The target is a POTRA (polypeptide transport-associated) domain-containing protein from Enterobacterales, and the sequence used here may be just one of its domains. The binding site spans the target's N-terminal segment, a short strand, and a helix with its neighboring loops. The binder is a 125-residue nanobody, numbered sequentially along the chain rather than by an antibody scheme.

Target sequence: TSFAYGANLRLKVEGLEGQLEKNVRVQLSNITTEEVAPDGRVRARVEKAIKEGLRPLGYYQPTVTFSYQENTPPTRPVLTAKVELG

Starting nanobody: QVQLVESGGGSVQAGGSLRLSCAASGSGFRIRAMGWFRQAPGKEREGVAALDLIIDTAYYADSVKGRFTVSLDNAKNTVYLQMNSLKPEDTALYYCAAAIGGGPGDWNAGKFDYWGQGTQVTVSA

This is the structural model for those sequences.
């Protein structure tokens, strides 16, 4: 089945609020559809985006832990990044 | 190619509700974001709402916040715009638009690659 609509993956970030979350979401918005495809290096790219969002606000050593929820189509799989500030 | 078909437009009295639908079809492309734009007679086209399909972030123009909600039904490849508490100034031709490829950047019309034909919404006093 062709998937002309929507990405192959949903991405969630947990552990952030307020301006930290806003900055990180800006960086996540720059990730391309190709970069989040199942055969890409999506976890490293997401971690990079999170760190780029946090560094300007003074957080240099966050811990990012990933979990993956596989789902049956049409429900997309979900990659969750849980962030703990250092 | 992506084809977008809007539906659900119509006439309604102020205070009423309408739900617009945008069905997407085609092959070979993944849609990054969906947006709703509108154009009233004699005015420039403006962004109304958008949904980033990867990070599940919805964006709204200030004039519609709290009244309009954008949502996605993956099973039907359809994005909805729920419009509540409609006002005469909401009268416009409403367009669905889709962005593919890279991230959405700012959410202006120039970032969207595919457009529907539009569906008319008319709100009478």
């Amino acid at each position: 089945t062709s998937f002309a609509y929507g990405a192959n993956l949903r991405l969630k970030v947990e552990g952030l609020e307020g301006q930290l979350e806003k900055n990180v979401r800006v960086q996540l918005s720059n990730i391309t559809t190709e970069e989040v495809a199942p055969d890409g290096r999506v976890r490293a790219r997401v971690e990079k985006a999170i760190k780029e969002g946090l560094r300007p606000l003074g957080y240099y050593q966050p811990t990012v832990t990933f979990s993956y929820q596989e789902n049956t189509p049409p429900t997309r799989p979900v990659l969750t990044a849980k962030v703990e500030l250092g | 190619q992506v084809q977008l078909v809007e539906s659900g437009g119509g006439s309604v009295q102020a205070g009423g509700s309408l739900r617009l639908s945008c069905a997407a079809s085609g092959s070979g492309f993944r849609i990054r974001a969906m947006g709703w734009f509108r154009q009233a007679p004699g005015k420039e086209r403006e962004g109304v709402a958008a949904l980033d399909l990867i990070i599940d972030t919805a964006y709204y123009a200030d004039s519609v916040k709290g009244r309009f909600t954008v949502s996605l039904d993956n099973a039907k490849n359809t994005v909805y715009l729920q419009m509540n508490s409609l006002k005469p100034e909401d009268t416009a031709l409403y367009y669905c638009a889709a962005a593919i490829g890279g991230g959405p950047g700012d959410w202006n019309a120039g970032k969207f690659d595919y457009w529907g034909q539009g569906t008319q919404v008319t709100v009478s006093a």

Every structure and binding outcome here is a computed prediction, with no experimental measurement behind it. Each design mutates the parent, meaning the best nanobody so far, and is compared with it.

## Design 1: Ile55 to Leu

Ile55, in the nanobody's CDR2, rests against target Leu11, Leu28 and Ser29, and its backbone hydrogen-bonds to target Arg25. The predicted call for changing it to Leu is essentially no effect on binding.

Leu keeps the contacts with both target leucines but loses those with Ser29 and Arg25. Similar size and hydrophobicity probably make it an adequate substitute. The parent stays.

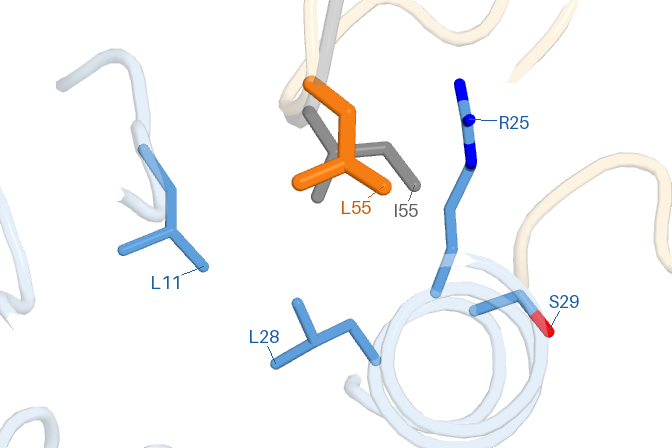
Ile55 to Leu beside target Leu11, Arg25, Leu28 and Ser29, with the old side chain gray, the new one orange and target residues blue. The close-ups each come from a single predicted structure, whose polar contacts are dashed; some don't hold up in repeat predictions, and the text doesn't count them.

## Design 2: Gly102 to Glu

Gly102, in CDR3, has no steady contact with the target. The Glu variant's modelled grip is about as tight as before.

Glu only grazes target Ser29, Asn30 and Thr32, while binder Thr57 picks up packing against target Arg25. The new charge finds no partner, which may be why it adds nothing. The mutation is not kept.

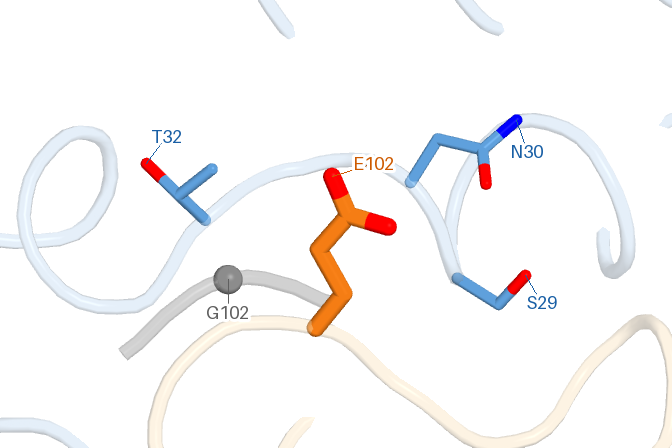
Gly102 to Glu near target Ser29, Asn30 and Thr32.

## Design 3: Phe29 to Trp and Arg32 to Asn

Both positions are in CDR1. Phe29 brushes target Phe3, Ala4 and Tyr5, while Arg32 lies against target Ser29 and hydrogen-bonds to the backbone of target Ser29 and Ile31. Introduced into the parent, the pair produces a large loss in predicted binding.

No reliable complex emerges. Asn may be too short to reach Arg32's partners, or Trp too bulky, and this design cannot separate the two. Both are dropped.

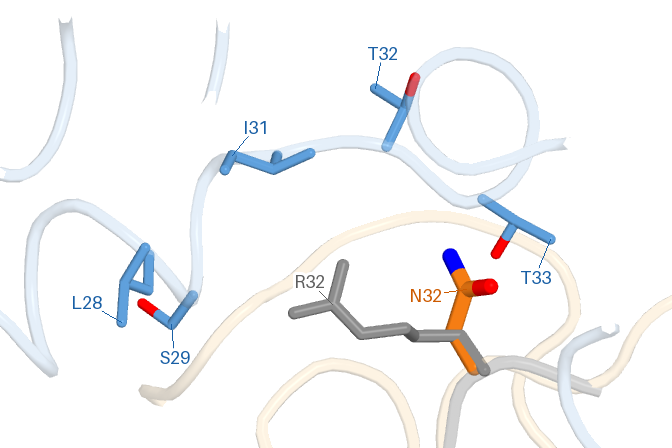
Arg32 to Asn, overlaid on the parent's pose, with target Leu28, Ser29, Ile31, Thr32 and Thr33.

## Design 4: Ile55 to Tyr

The parent still has Ile55 nestled against target Leu11, Leu28 and Ser29. If it takes on Tyr here, its engagement with the target is expected to be severely impaired.

The variant has no dependable binding pose. Since Leu is tolerated, the likely problem is a large, rigid ring in a space suited to slimmer side chains. The parent is unchanged.

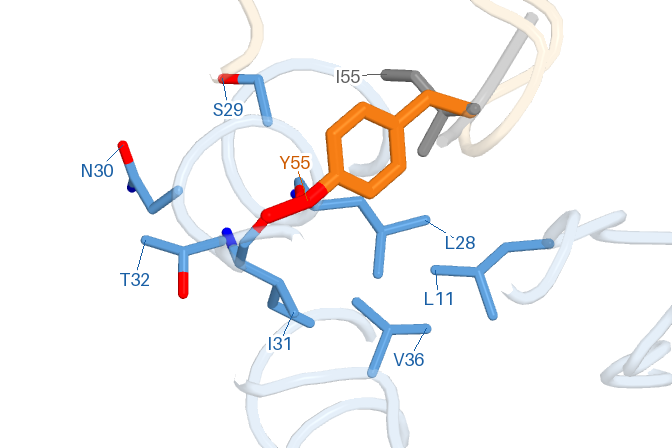
Ile55 to Tyr among target Leu11, Leu28, Ser29, Ile31 and Val36.

## Design 5: Arg32 to Tyr and Leu53 to Ile

Arg32 bonds to the target backbone at Ser29 and Ile31, and CDR2's Leu53 makes a backbone hydrogen bond to target Arg76. With Tyr and Ile in their places, predicted binding falls sharply.

The complex cannot be modelled with confidence. Tyr lacks arginine's charge and array of hydrogen-bond donors, while Ile, branched close to the backbone, could distort CDR2. Either might be responsible, and neither is kept.

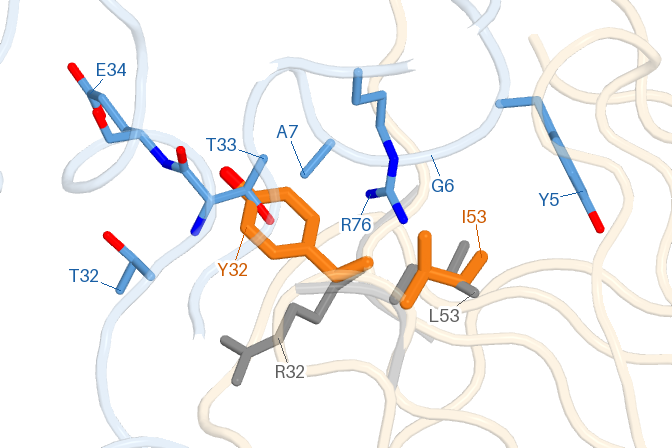
Arg32 to Tyr and Leu53 to Ile, overlaid on the parent's pose, with target Tyr5, Gly6, Ala7, Thr32, Thr33 and Arg76.

## Design 6: Phe29 to Leu

Phe29 makes only glancing contact with target Phe3, Ala4 and Tyr5. With Leu substituted, predicted affinity is roughly retained.

Leu still skims target Ala4 and Tyr5, though binder Ile31 loses its packing against that tyrosine. The ring apparently contributes little in this parent, which stays as it is.

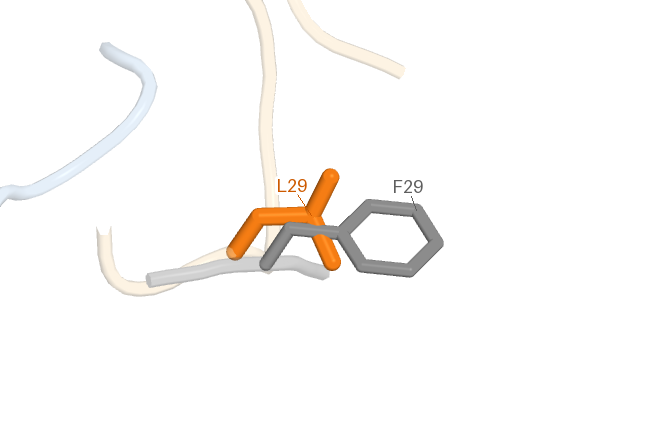
Phe29 to Leu, with no target residue close enough to be drawn.

## Design 7: Ile54 to Phe and Ile55 to Gln

In CDR2, Ile54 contacts target Ala7, Leu11 and Val36 and pairs backbone to backbone with that leucine. Ile55 contacts target Leu11, Leu28 and Ser29, with a backbone bond to target Arg25. The predicted call for Phe and Gln together is enhanced binding.

Phe54 keeps the old contacts and also reaches target Leu9, Ile31 and Val46. Gln55 lies against target Arg25 and Leu28 and hydrogen-bonds to the arginine, including its backbone. Binder Arg32 loses its bond to target Ser29.

The ring plausibly fills a hydrophobic pocket more completely, while the slim, flexible amide suits its polar rim. The credit cannot be divided, and both mutations enter the new parent.

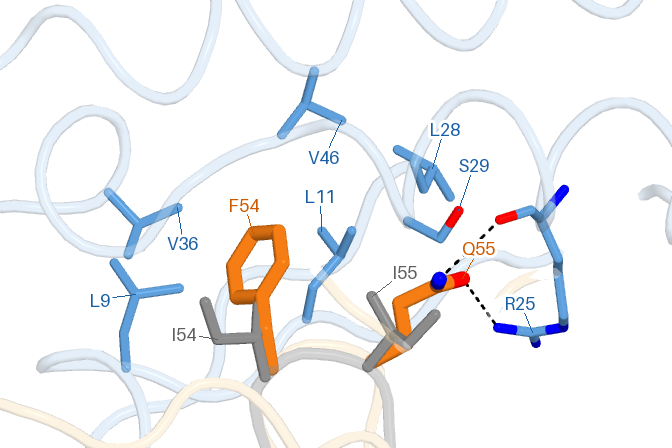
Ile54 to Phe and Ile55 to Gln with target Leu9, Leu11, Arg25, Leu28, Ser29, Val36 and Val46.

## Design 8: Arg30 to Pro and Leu53 to Ile

CDR1's Arg30 sits against target Gly6, Asn8 and Thr33 and hydrogen-bonds to the asparagine. Leu53 has its backbone bond to target Arg76. The double mutant's computed grip is far looser than the parent's.

No convincing pose is found. Pro removes arginine's hydrogen-bond donors and constrains the loop, but Ile53 has now appeared in two poorly ranked pairs and may also be at fault. Both are discarded.

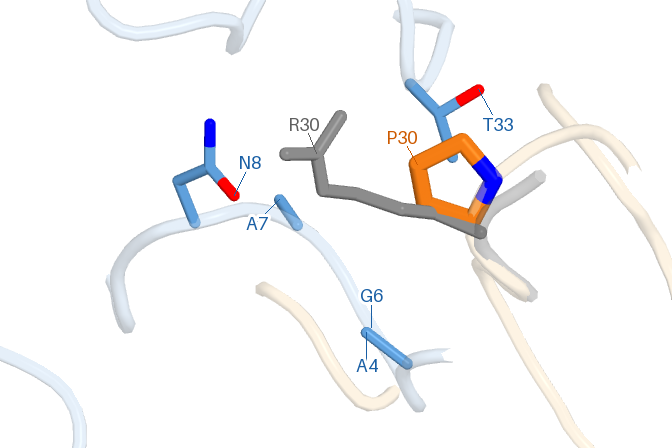
Arg30 to Pro, overlaid on the parent's pose, with target Ala4, Gly6, Ala7, Asn8 and Thr33.

## Design 9: Thr57 to His

In the current parent, CDR2's Thr57 leans against target Arg25. Introducing His produces a gain in predicted binding.

His both packs against that arginine and hydrogen-bonds to it. Elsewhere, the backbone of binder Gly105 gains a bond to target Ser29, and binder Arg30 loses contact with target Thr33. An uncharged imidazole offers a flat face and a hydrogen-bond acceptor, a likely good match for arginine. This design becomes the parent.

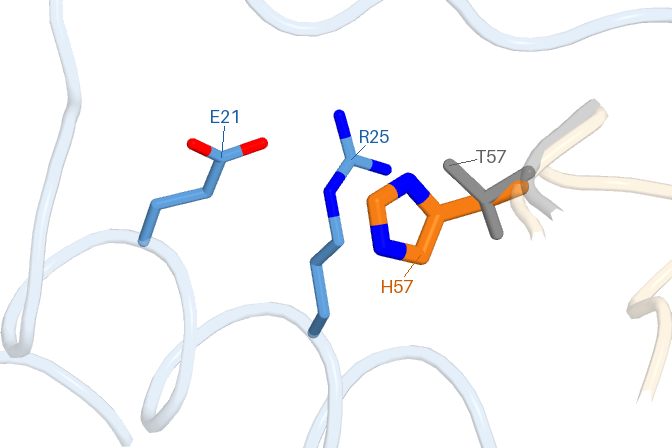
Thr57 to His near target Glu21 and Arg25.

## Design 10: Arg32 to Thr

Arg32 now hydrogen-bonds to the backbone of target Leu28 and Ile31. If the binder takes on Thr here, its engagement is predicted to be greatly weakened.

The model yields no trustworthy complex. Backbone carbonyls near the end of a helix are good partners for a long, positive side chain, and Thr probably cannot reach them. Arg32 stays.

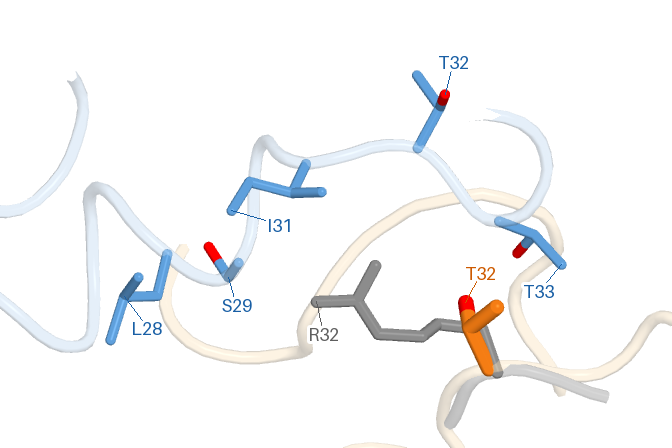
Arg32 to Thr, overlaid on the parent's pose, with target Leu28, Ser29, Ile31, Thr32 and Thr33.

## Design 11: Asp52 to Asn

Asp52, in CDR2, only just reaches target Ser29. With Asn in place, predicted binding falls.

Asn makes the same faint contact, but CDR3's Gly101 and Gly105 lose their backbone bonds to target Thr33 and Ser29, respectively. Binder Ala24 and Ile31 gain packing against target Tyr5, and binder Arg32 against target Thr33. Because Asn preserves the shape, the missing charge may matter indirectly, by helping to organize the loops. The mutation is dropped.

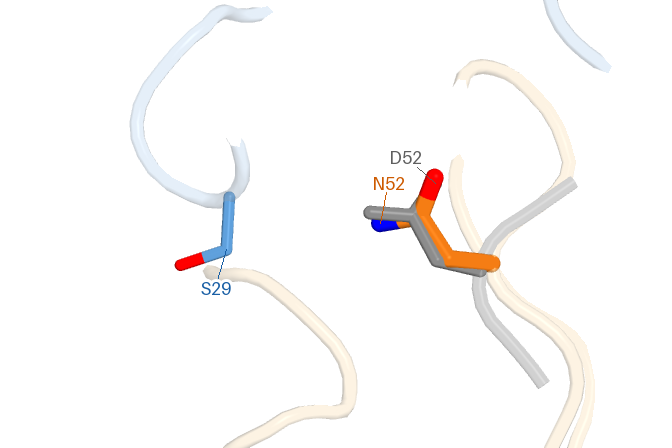
Asp52 to Asn beside target Ser29.

## Design 12: Arg32 to Asn

This time Asn alone replaces Arg32, which bonds to the backbone of target Leu28 and Ile31. Computed affinity is greatly diminished relative to the parent.

No credible pose remains, so in this parent the mutation is damaging even without Trp29. Asn can donate hydrogen bonds, which suggests that reach or positive charge is what it lacks. The parent stands.

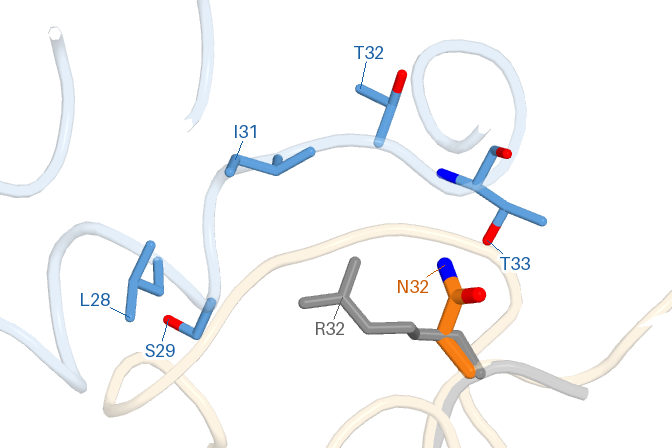
Arg32 to Asn, overlaid on the parent's pose, with target Leu28, Ser29, Ile31, Thr32 and Thr33.

## Design 13: Asp52 to Ser

Asp52's only link to the target is its light touch on Ser29. The predicted call for Ser here is reduced binding.

The new serine has no steady target contact. Binder Arg32 loses its bonds to target Leu28 and Ile31, and binder Ile100 its backbone bond to target Thr33. Binder Ile31 gains packing against target Tyr5, and binder Gly105 a bond to target Asn30.

Both neutral replacements disturb other contacts, consistent with Asp52's charge playing a supporting role. Asp52 is retained.

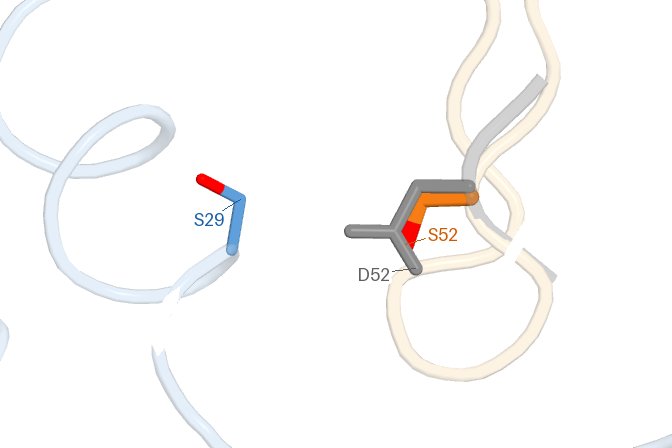
Asp52 to Ser beside target Ser29.

## Design 14: Arg32 to Asn and His57 to Thr

Arg32 bonds to the target backbone at Leu28 and Ile31, while His57 packs against and bonds to target Arg25. With Asn at 32 and the original Thr at 57, the modelled grip is far looser.

Again the binder finds no reliable pose. Asn32 alone does this in the same parent, so little is learned about Thr57. Neither mutation goes forward.

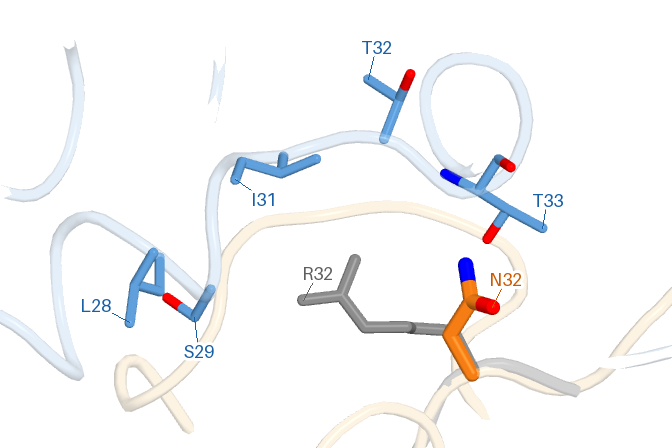
Arg32 to Asn, overlaid on the parent's pose, with target Leu28, Ser29, Ile31, Thr32 and Thr33.

## Design 15: Ile100 to Tyr

CDR3's Ile100 meets the target through a backbone hydrogen bond to Thr33. Introduced into the parent, Tyr produces a large gain in predicted binding.

Tyr keeps that bond and adds packing against target Gly6 and Thr33. Binder Phe29 now rests on target Phe3, binder Arg32 regains its bond to target Ser29, and framework Asp62 forms a salt bridge with target Lys22. Binder Gln55 loses its packing against target Arg25.

Glycine leaves room for a flat ring to approach the backbone, so Tyr likely covers surface that Ile misses and helps the wider interface settle. This is the new parent.

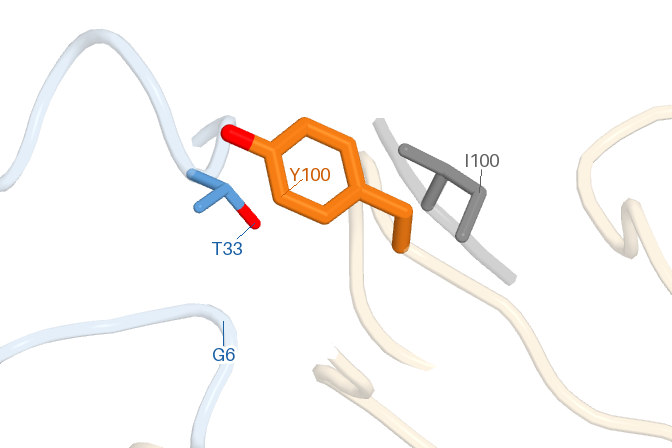
Ile100 to Tyr with target Gly6 and Thr33.

## Design 16: Phe29 to Leu and Asp56 to Tyr

Phe29 now contacts target Phe3, and CDR2's Asp56 lies against target Arg10 in a salt bridge. If the binder takes on Leu and Tyr, its engagement is expected to be badly impaired.

No well-defined complex results. Tyr cannot form the salt bridge, making it a natural suspect. However, Leu29 was tolerated when Phe29 had only glancing contacts, so it could matter now too. Both are dropped.

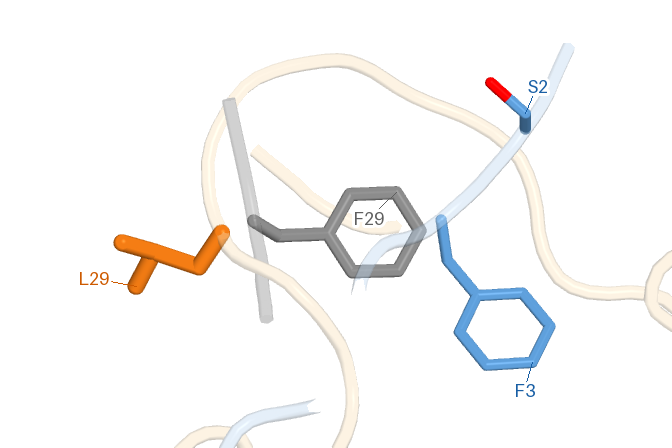
Phe29 to Leu, overlaid on the parent's pose, with target Ser2 and Phe3.

## What this target wants

The best nanobody is design 15, carrying Ile54 to Phe, Ile55 to Gln, Thr57 to His and Ile100 to Tyr. Its interface is modelled confidently, and its predicted binding is far better than the starting nanobody's.

Final nanobody: QVQLVESGGGSVQAGGSLRLSCAASGSGFRIRAMGWFRQAPGKEREGVAALDLFQDHAYYADSVKGRFTVSLDNAKNTVYLQMNSLKPEDTALYYCAAAYGGGPGDWNAGKFDYWGQGTQVTVSA

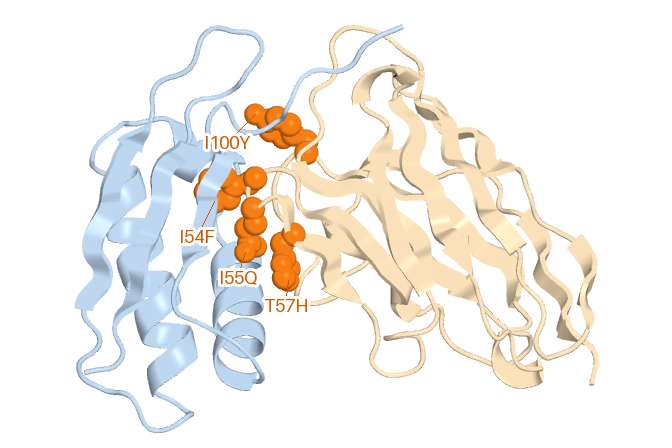
The final complex, with the target pale blue, the binder pale orange and side chains that differ from the start as orange spheres.

The predictions favor an aromatic ring at binder position 54, in the pocket around target Leu9, Leu11 and Val36, together with a slim polar residue such as Gln at 55. Gln55 and His57 supply hydrogen bonds to target Arg25. Tyr100, against target Gly6 and Thr33, gives the largest predicted gain.

They also favor keeping a long, positive Arg32 for the target backbone around Ser29 and Ile31, and an acidic Asp52 despite its minimal direct contact. Arg30, Leu53 and Asp56 are prudent to keep, though they were changed only in pairs, as is Phe29 once it meets target Phe3. The mutations to avoid, by these predictions, are short neutral side chains at 32, loss of the charge at 52, and a bulky ring at 55.